# Recognizing a Mixed Surface on an Adenine Methyltransferase

A protein surface that mixes charged and oily groups poses a chemical problem: a partner must cover the nonpolar patches without leaving polar neighbors buried and unpaired. The site on this adenine methyltransferase was such a surface, formed largely from loops.

Target sequence: MVNLNQSNTPKSEKDYWRTPNSLINDAIGLLNTWRFSVDVCAKDAETSIGLATAYIDESIDALSPSVEWDEDYIVKNGYYHCRHLPMFCNPPFSKKWEFFQRAIEQSKSSGHEILMVLPYTPATRAWHENVISQNCIIYVPDGRYQFLLPNGERSQNSCSFETCLILIVPFKCGNVIVNYERG

Starting minibinder, 63 residues: MKEELKKLYNLEVDDYILFLNRAFSYAIVAGGDLKEVKKVLDKKKKEFKEDIEEIIEKAEKLS

Co-folded model of the target and the binder:
Amino acid sequence: MVNLNQSNTPKSEKDYWRTPNSLINDAIGLLNTWRFSVDVCAKDAETSIGLATAYIDESIDALSPSVEWDEDYIVKNGYYHCRHLPMFCNPPFSKKWEFFQRAIEQSKSSGHEILMVLPYTPATRAWHENVISQNCIIYVPDGRYQFLLPNGERSQNSCSFETCLILIVPFKCGNVIVNYERG
Amino acid sequence: MKEELKKLYNLEVDDYILFLNRAFSYAIVAGGDLKEVKKVLDKKKKEFKEDIEEIIEKAEKLS
Repeated sequence: MVNLNQSNTPKSEKDYWRTPNSLINDAIGLLNTWRFSVDVCAKDAETSIGLATAYIDESIDALSPSVEWDEDYIVKNGYYHCRHLPMFCNPPFSKKWEFFQRAIEQSKSSGHEILMVLPYTPATRAWHENVISQNCIIYVPDGRYQFLLPNGERSQNSCSFETCLILIVPFKCGNVIVNYERG
Repeated sequence: MKEELKKLYNLEVDDYILFLNRAFSYAIVAGGDLKEVKKVLDKKKKEFKEDIEEIIEKAEKLS
């Protein structure tokens, strides 16, 4: 299988795709939660997910070793942070594995579960190097989500790859696959 | 002010109850080491007690 950007969406543009509400709605059902403590990868308050009242932007830089995801965030109007809530991360496509590594570290240090939006590519070297050895629940949907362009409009094209929701947990479980139907 | 602390208290309770449900689901789904899940539950229980007591202390100072 050739990993194509299907001619319609350059890789650099995928870095700025925004999370659709349908994905968020499925995520809260899967995690039995109604909100997230921090959206660790957002451009600004407007583009951050609505179910998080705090976010981390490029100026803070969630990839920086000195940044703690449960402390170094920007609050939004109506801010409320709870240590019992999961964090959310839809990383830039080109930096997805760097964000995954940071999420592993931050889940261990903070005790938060962290839900990541990532391509489901288990038959790749990158997956074997990054995911196989970690404690994750990997939620695999029955189809593809329609991500949003930076301006909030729906992407005209579906993703050229399958998406999964990877829940990094602060306890030992290895990799667990859970198939689900999108709502 | 006192109503805002009551709202915060209720949010902490609701979020903790939902966490307990998630932790139970994870133990079943993952087939994980129950000792490790218990460690997380104990840690979150301690954190919940601390957070609730902090809210109560703030409410007492306002009265």

The binder presented two helices to the target's aromatic W34, Y80, H84 and F171, charged R35, R83 and E113, and aliphatic I137 and L167. Each candidate carried substitutions in the best binder so far, the current lead, and was compared with it. All structures and effects on binding described here came from a predictive model, not from experiments.

## 1. A27G

Binder A27, in the first helix, had no persistent contact with the target. Replacing it with glycine was computed to be unfavorable, and the starting design remained the current lead. G27 made no steady contact either, so the interface offered no explanation, although glycine's flexibility may have weakened the helix.

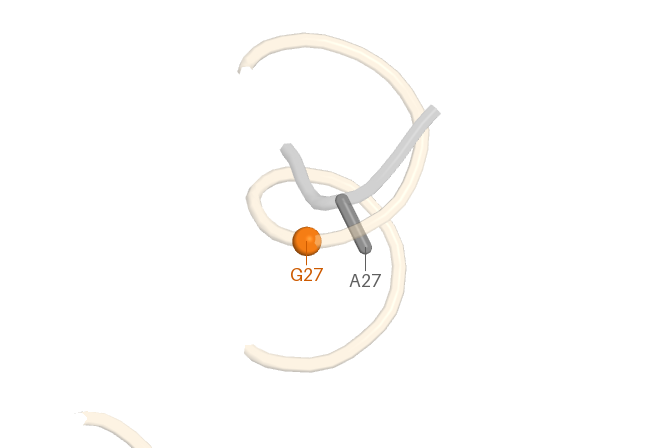
The A27G site, with no target residue near enough to draw; close-ups show the old side chain in gray, the new one in orange and target residues in blue. These views use one predicted model apiece and draw its polar contacts as dashes; a bond that most other predictions lack is treated as absent in the text.

## 2. L11P

Binder L11 lay against the target's W34 and Y80. Proline here was predicted to diminish binding sharply, and the model could no longer place the binder reliably. Lacking a backbone NH, proline probably distorted the first helix while also removing leucine's cover for the aromatic rings.

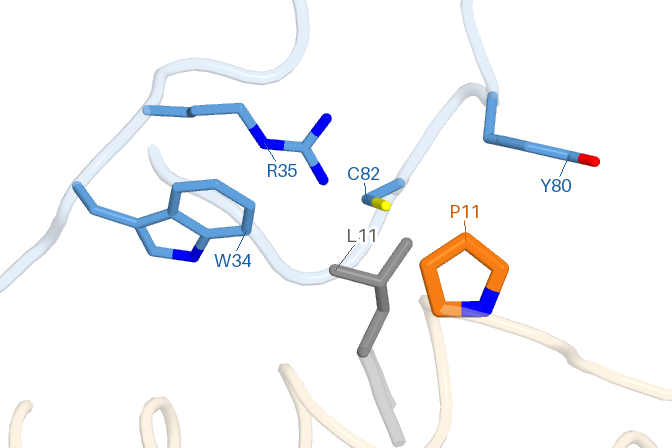
L11P beside target W34, R35, Y80 and C82.

## 3. L8Q and A27G

In the first helix, binder L8 rested on target Y80, while A27 had no lasting partner. The candidate with glutamine and glycine at these positions was predicted to bind better and became the current lead. Q8 still lay against Y80, and G27 grazed target F171. Since A27G alone had been unfavorable, the benefit seemed to require L8Q in this setting, but the nearly unchanged contacts did not reveal why.

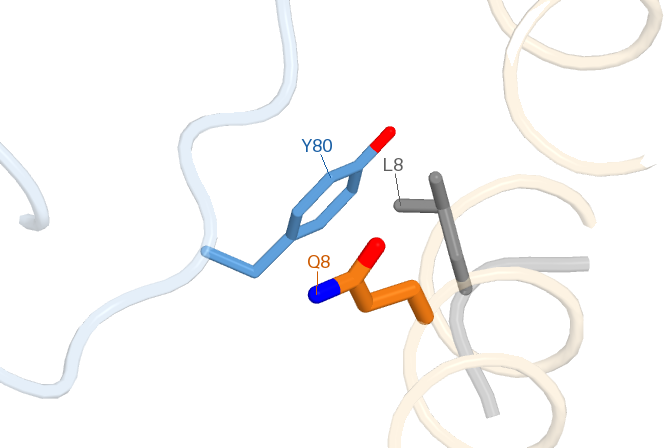
L8Q next to target Y80.

## 4. E47Q

Binder E47, in the second helix, leaned on target R83 and hydrogen-bonded to it through its own backbone. The predicted effect of glutamine was negative, and it was not kept. Q47 preserved both interactions, and binder K43 gained a hydrogen bond to the backbone of target S109. Losing a negative charge near the arginine may have cost something that the contacts did not show.

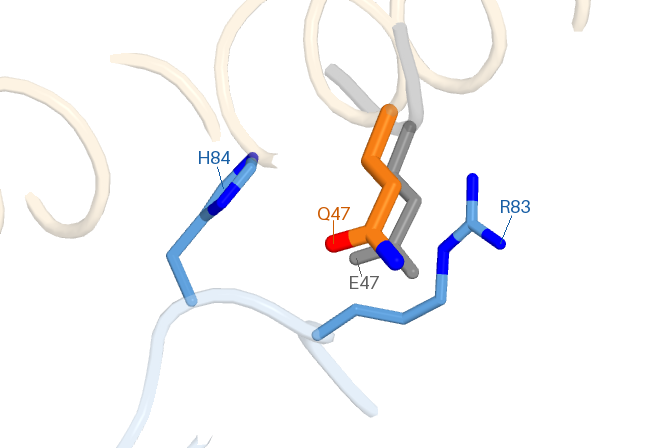
E47Q with target R83 and H84.

## 5. E47Y and E50M

Both substitutions involved neighbors of target R83: binder E47 lay against it, and E50 formed a salt bridge with it. Together they were computed to be strongly unfavorable, leaving no trustworthy binding arrangement. Exchanging the acids for bulky neutral groups plausibly deprived the arginine of charge compensation, though neither change could be blamed individually.

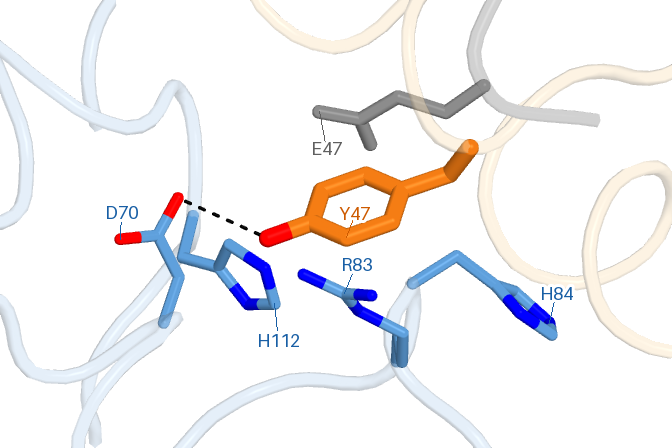
E47Y amid target D70, R83, H84 and H112.

## 6. E12S and R22N

Binder E12 contacted and hydrogen-bonded to target Y80. Further along the first helix, R22 touched target L31, N32 and P86, hydrogen-bonded to the H84 backbone and formed a salt bridge with E113. Shortening both residues was predicted to diminish binding greatly, and the binder's position became uncertain. Asparagine has neither arginine's reach nor its charge, but the loss of E12 could also have contributed.

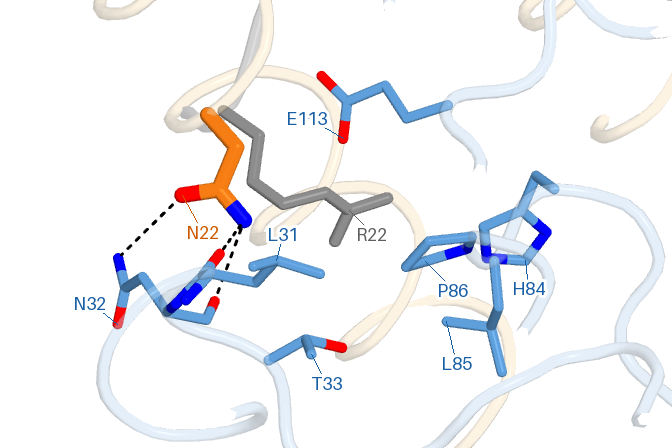
R22N among target L31, N32, H84, P86 and E113.

## 7. D15K

Binder D15 formed a salt bridge with target R35, hydrogen-bonded to W34 and sat against C82 and L85. With lysine in its place, the candidate was predicted to bind much worse, and no dependable complex emerged. The reversal presumably turned attraction to R35 into repulsion and forced a longer chain into a close fit.

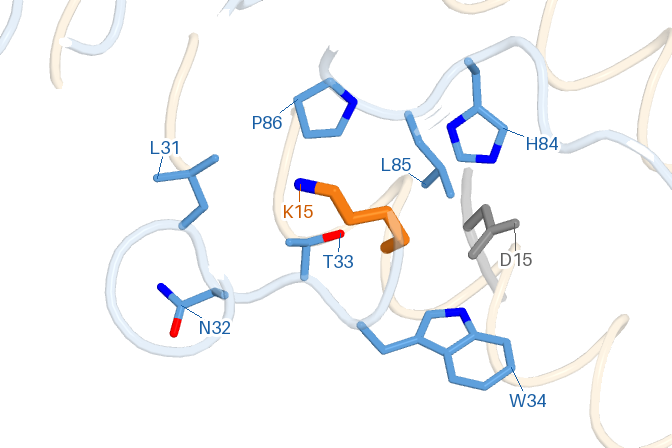
D15K near target W34, H84 and L85.

## 8. E36Y

Early in the second helix, binder E36 contacted target F171 and K172 and hydrogen-bonded to the K172 backbone. Tyrosine had a strongly negative predicted effect. Y36 lay against target P170 and F171 and hydrogen-bonded to the P170 backbone, while binder V40 also reached F171. These additions apparently could not make up for losing contact with K172 and removing an acid beside that lysine.

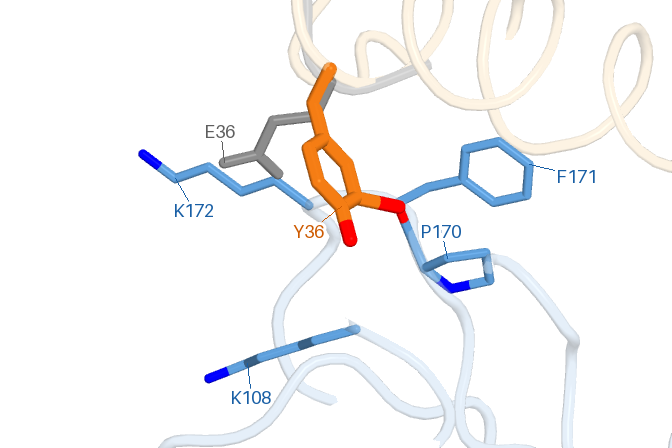
E36Y alongside target P170, F171 and K172.

## 9. F19H

Binder F19, in the first helix, only brushed the target's H84 and E113. Histidine was computed to be highly unfavorable, and the model lost confidence in the binder's placement. Such light contacts hardly explained the result. The phenyl ring may have supported the binder's own structure in a way that a smaller, more polar ring could not.

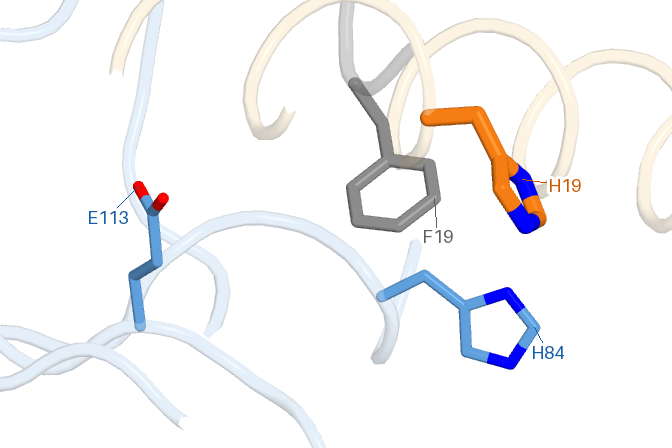
F19H with target H84 and E113.

## 10. A23M

Binder A23 sat in the first helix without a steady target partner. Methionine was predicted to boost binding substantially, and this candidate became the current lead, retaining Q8 and G27. M23 reached target F171; binder F19 now settled against target H84, and K43 against G111. The flexible, sulfur-containing chain probably filled space that alanine had left open beside the aromatic ring.

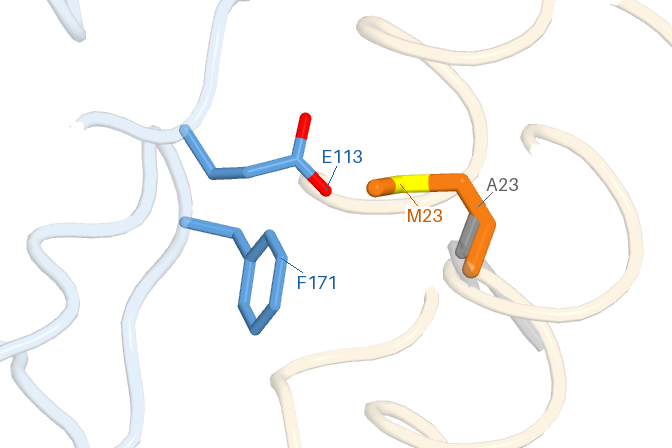
A23M near target E113 and F171.

## 11. Y26F

Binder Y26, late in the first helix, hydrogen-bonded to target E113 and lay against E113, I137, L167 and F171. Removing its hydroxyl left predicted binding essentially unchanged, so tyrosine stayed. F26 contacted target L31, I137 and L167, while binder R22 nestled against E113 and E12 gained a hydrogen bond to target H84. The tyrosine's hydrogen bond thus appeared dispensable, perhaps because neighboring contacts adjusted.

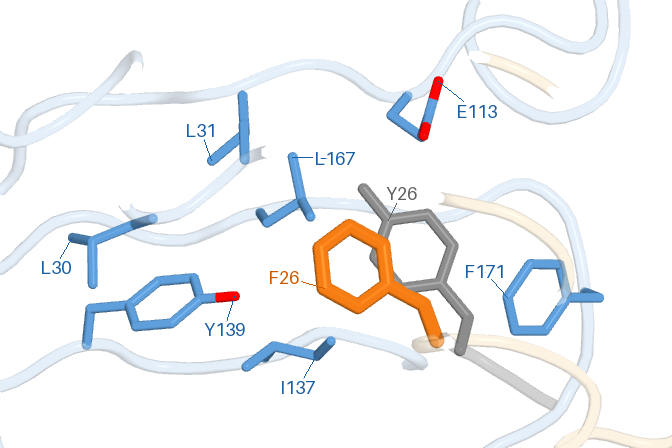
Y26F surrounded by target L31, E113, I137, L167 and F171.

## 12. E12Q and F19W

Binder E12 touched and hydrogen-bonded to target Y80, and F19 rested on target H84. The candidate with glutamine and tryptophan was predicted to bind far worse. Q12 left Y80 for a hydrogen bond to the backbone of target H81, W19 stayed on H84, and binder K43 lost target G111. Either the departure from Y80 or the larger ring could have been responsible.

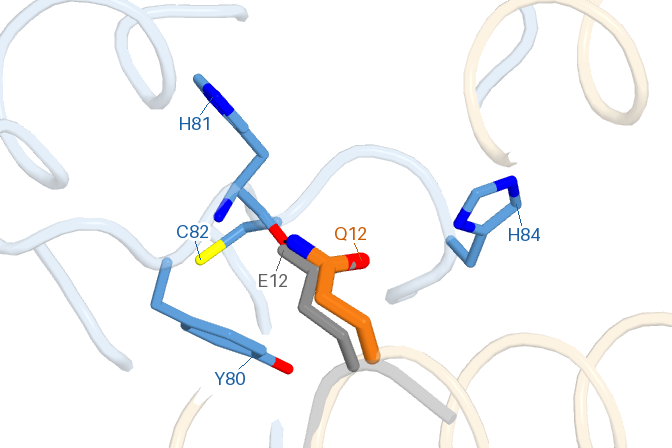
E12Q beside target Y80, H81, C82 and H84.

## 13. Y26Q

This substitution replaced the binder tyrosine that spanned target E113, I137, L167 and F171. Glutamine was computed to be roughly neutral and was not adopted. Q26 kept the E113 hydrogen bond and the I137 contact, and binder R22 again lay against E113. Taken with Y26F, this suggested that either nonpolar coverage or a polar link could serve here.

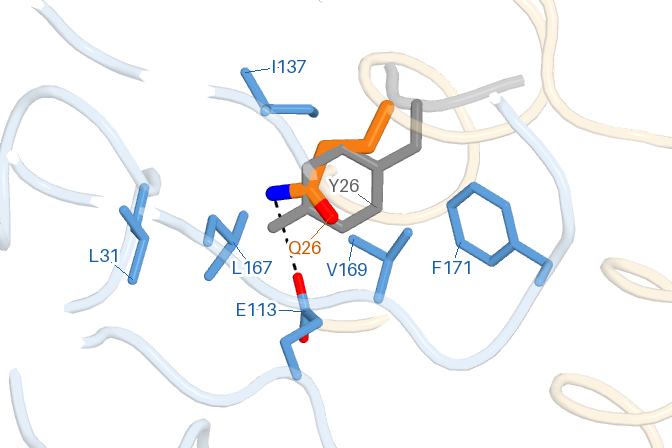
Y26Q with target E113, I137, L167 and F171.

## 14. Q8L

Binder Q8 lay against target Y80. Restoring leucine had little predicted effect, and the current lead kept glutamine. L8 also rested on Y80. Elsewhere, binder E12 hydrogen-bonded to target H84, V29 replaced Y26 against target I137, and A30 met target C173. With M23 present, glutamine offered no evident advantage, so its earlier contribution may have depended on context.

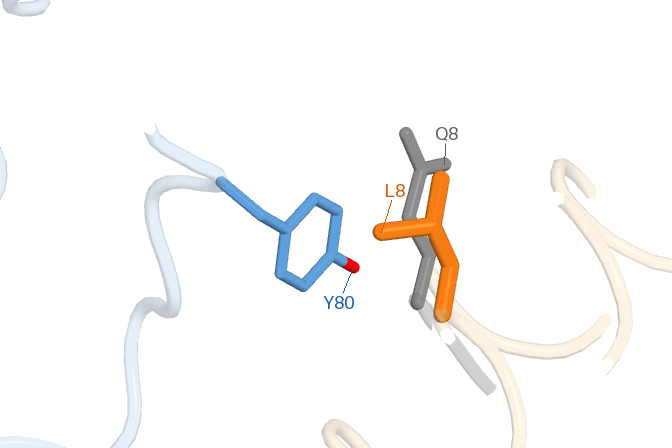
Q8L next to target Y80.

## 15. Y16T

Binder Y16, midway along the first helix, rested on target H84. Threonine was predicted to diminish binding severely. T16 scarcely reached the histidine, binder E12 no longer lay against target Y80, and binder D33 and E36 lost hydrogen bonds to the target K172 backbone. Binder Y26, V29 and A30 gained contacts with target L31, I137 and C173, respectively. Losing the ring's support may have shifted the whole binder into a poorer fit.

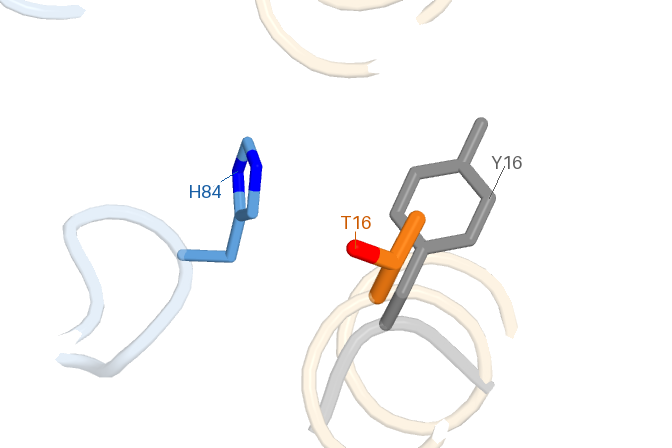
Y16T beside target H84.

## 16. E53K

Binder E53, in the second helix, made no sustained target contact. Reversing its charge was predicted neither to boost nor to diminish binding appreciably, and the current lead stood. K53 was equally detached, probably leaving its charge to the solvent.

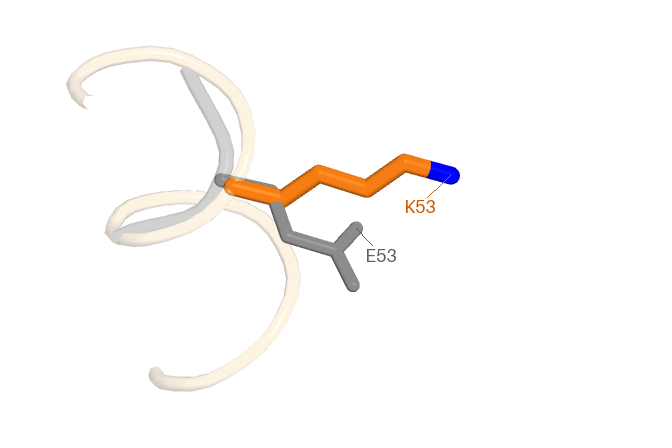
The E53K site, with no target residue near enough to draw.

## 17. K43H and E47Q

In the second helix, binder K43 lay against target S110 and G111, while E47 touched R83 and formed a backbone hydrogen bond with it. The paired substitutions were computed to be about neutral and were not retained. H43 only skimmed target S109, S110 and G111, and Q47 maintained the R83 interactions. Removing opposite charges together may have balanced out, although the lead had also changed since E47Q was tried alone.

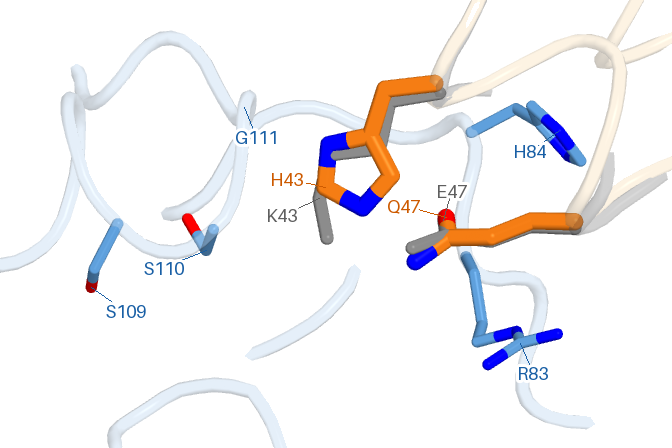
K43H and E47Q with target R83, H84, S109, S110 and G111.

## 18. A30W and E47Q

Binder A30, near the end of the first helix, lightly touched target I137 and V176, and E47 again lay against target R83. This candidate was predicted to bind about as well as the current lead, which was kept. W30 covered target I137, V176 and V178, while Q47 preserved the R83 interactions. Binder E12 gained a hydrogen bond to target H84, and K43 traded target G111 for a hydrogen bond to the S109 backbone. The added nonpolar contact brought no net gain, though a cost from E47Q could have masked a benefit.

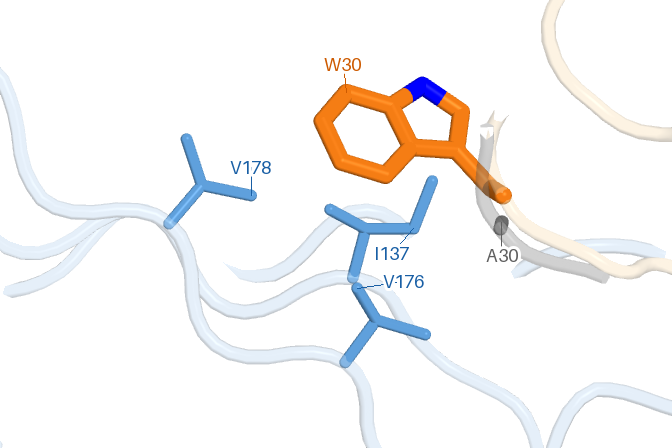
A30W against target I137, V176 and V178.

## What the predictions favored

The best design was candidate 10, carrying L8Q, A23M and A27G. It had a confidently modelled interface and was predicted to bind far better than the starting binder.

Final sequence: MKEELKKQYNLEVDDYILFLNRMFSYGIVAGGDLKEVKKVLDKKKKEFKEDIEEIIEKAEKLS

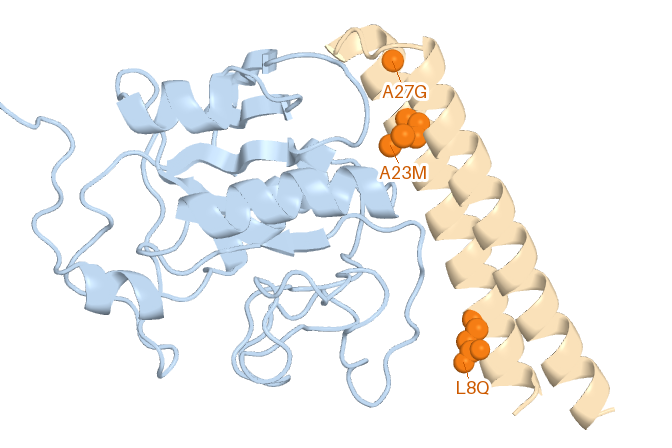
The final complex, with the target in pale blue, the binder in pale orange and side chains that differ from the start as orange spheres.

The predictions favored nonpolar and aromatic cover along the binder's first helix: methionine at 23 against target F171, the clearest single gain, tyrosine at 16 and phenylalanine at 19 against target H84, and helix-compatible leucine at 11 beside target Y80.

They also favored complementary charges, with binder D15 facing target R35, E36 beside target K172, and E47, E50 and D51 around target R83. Binder R22 paired with target E113, and E12 hydrogen-bonded to target Y80, though neither was varied alone. Binder positions 8, 26 and 53 tolerated the alternatives tried in the best design.

The changes to avoid, by these predictions, were proline at binder position 11, a positive charge at 15, a small side chain at 16, histidine at 19, and bulky neutral replacements for the acids near target K172 and R83. Added bulk was best placed where it could reach an uncovered nonpolar surface without displacing an existing polar partner.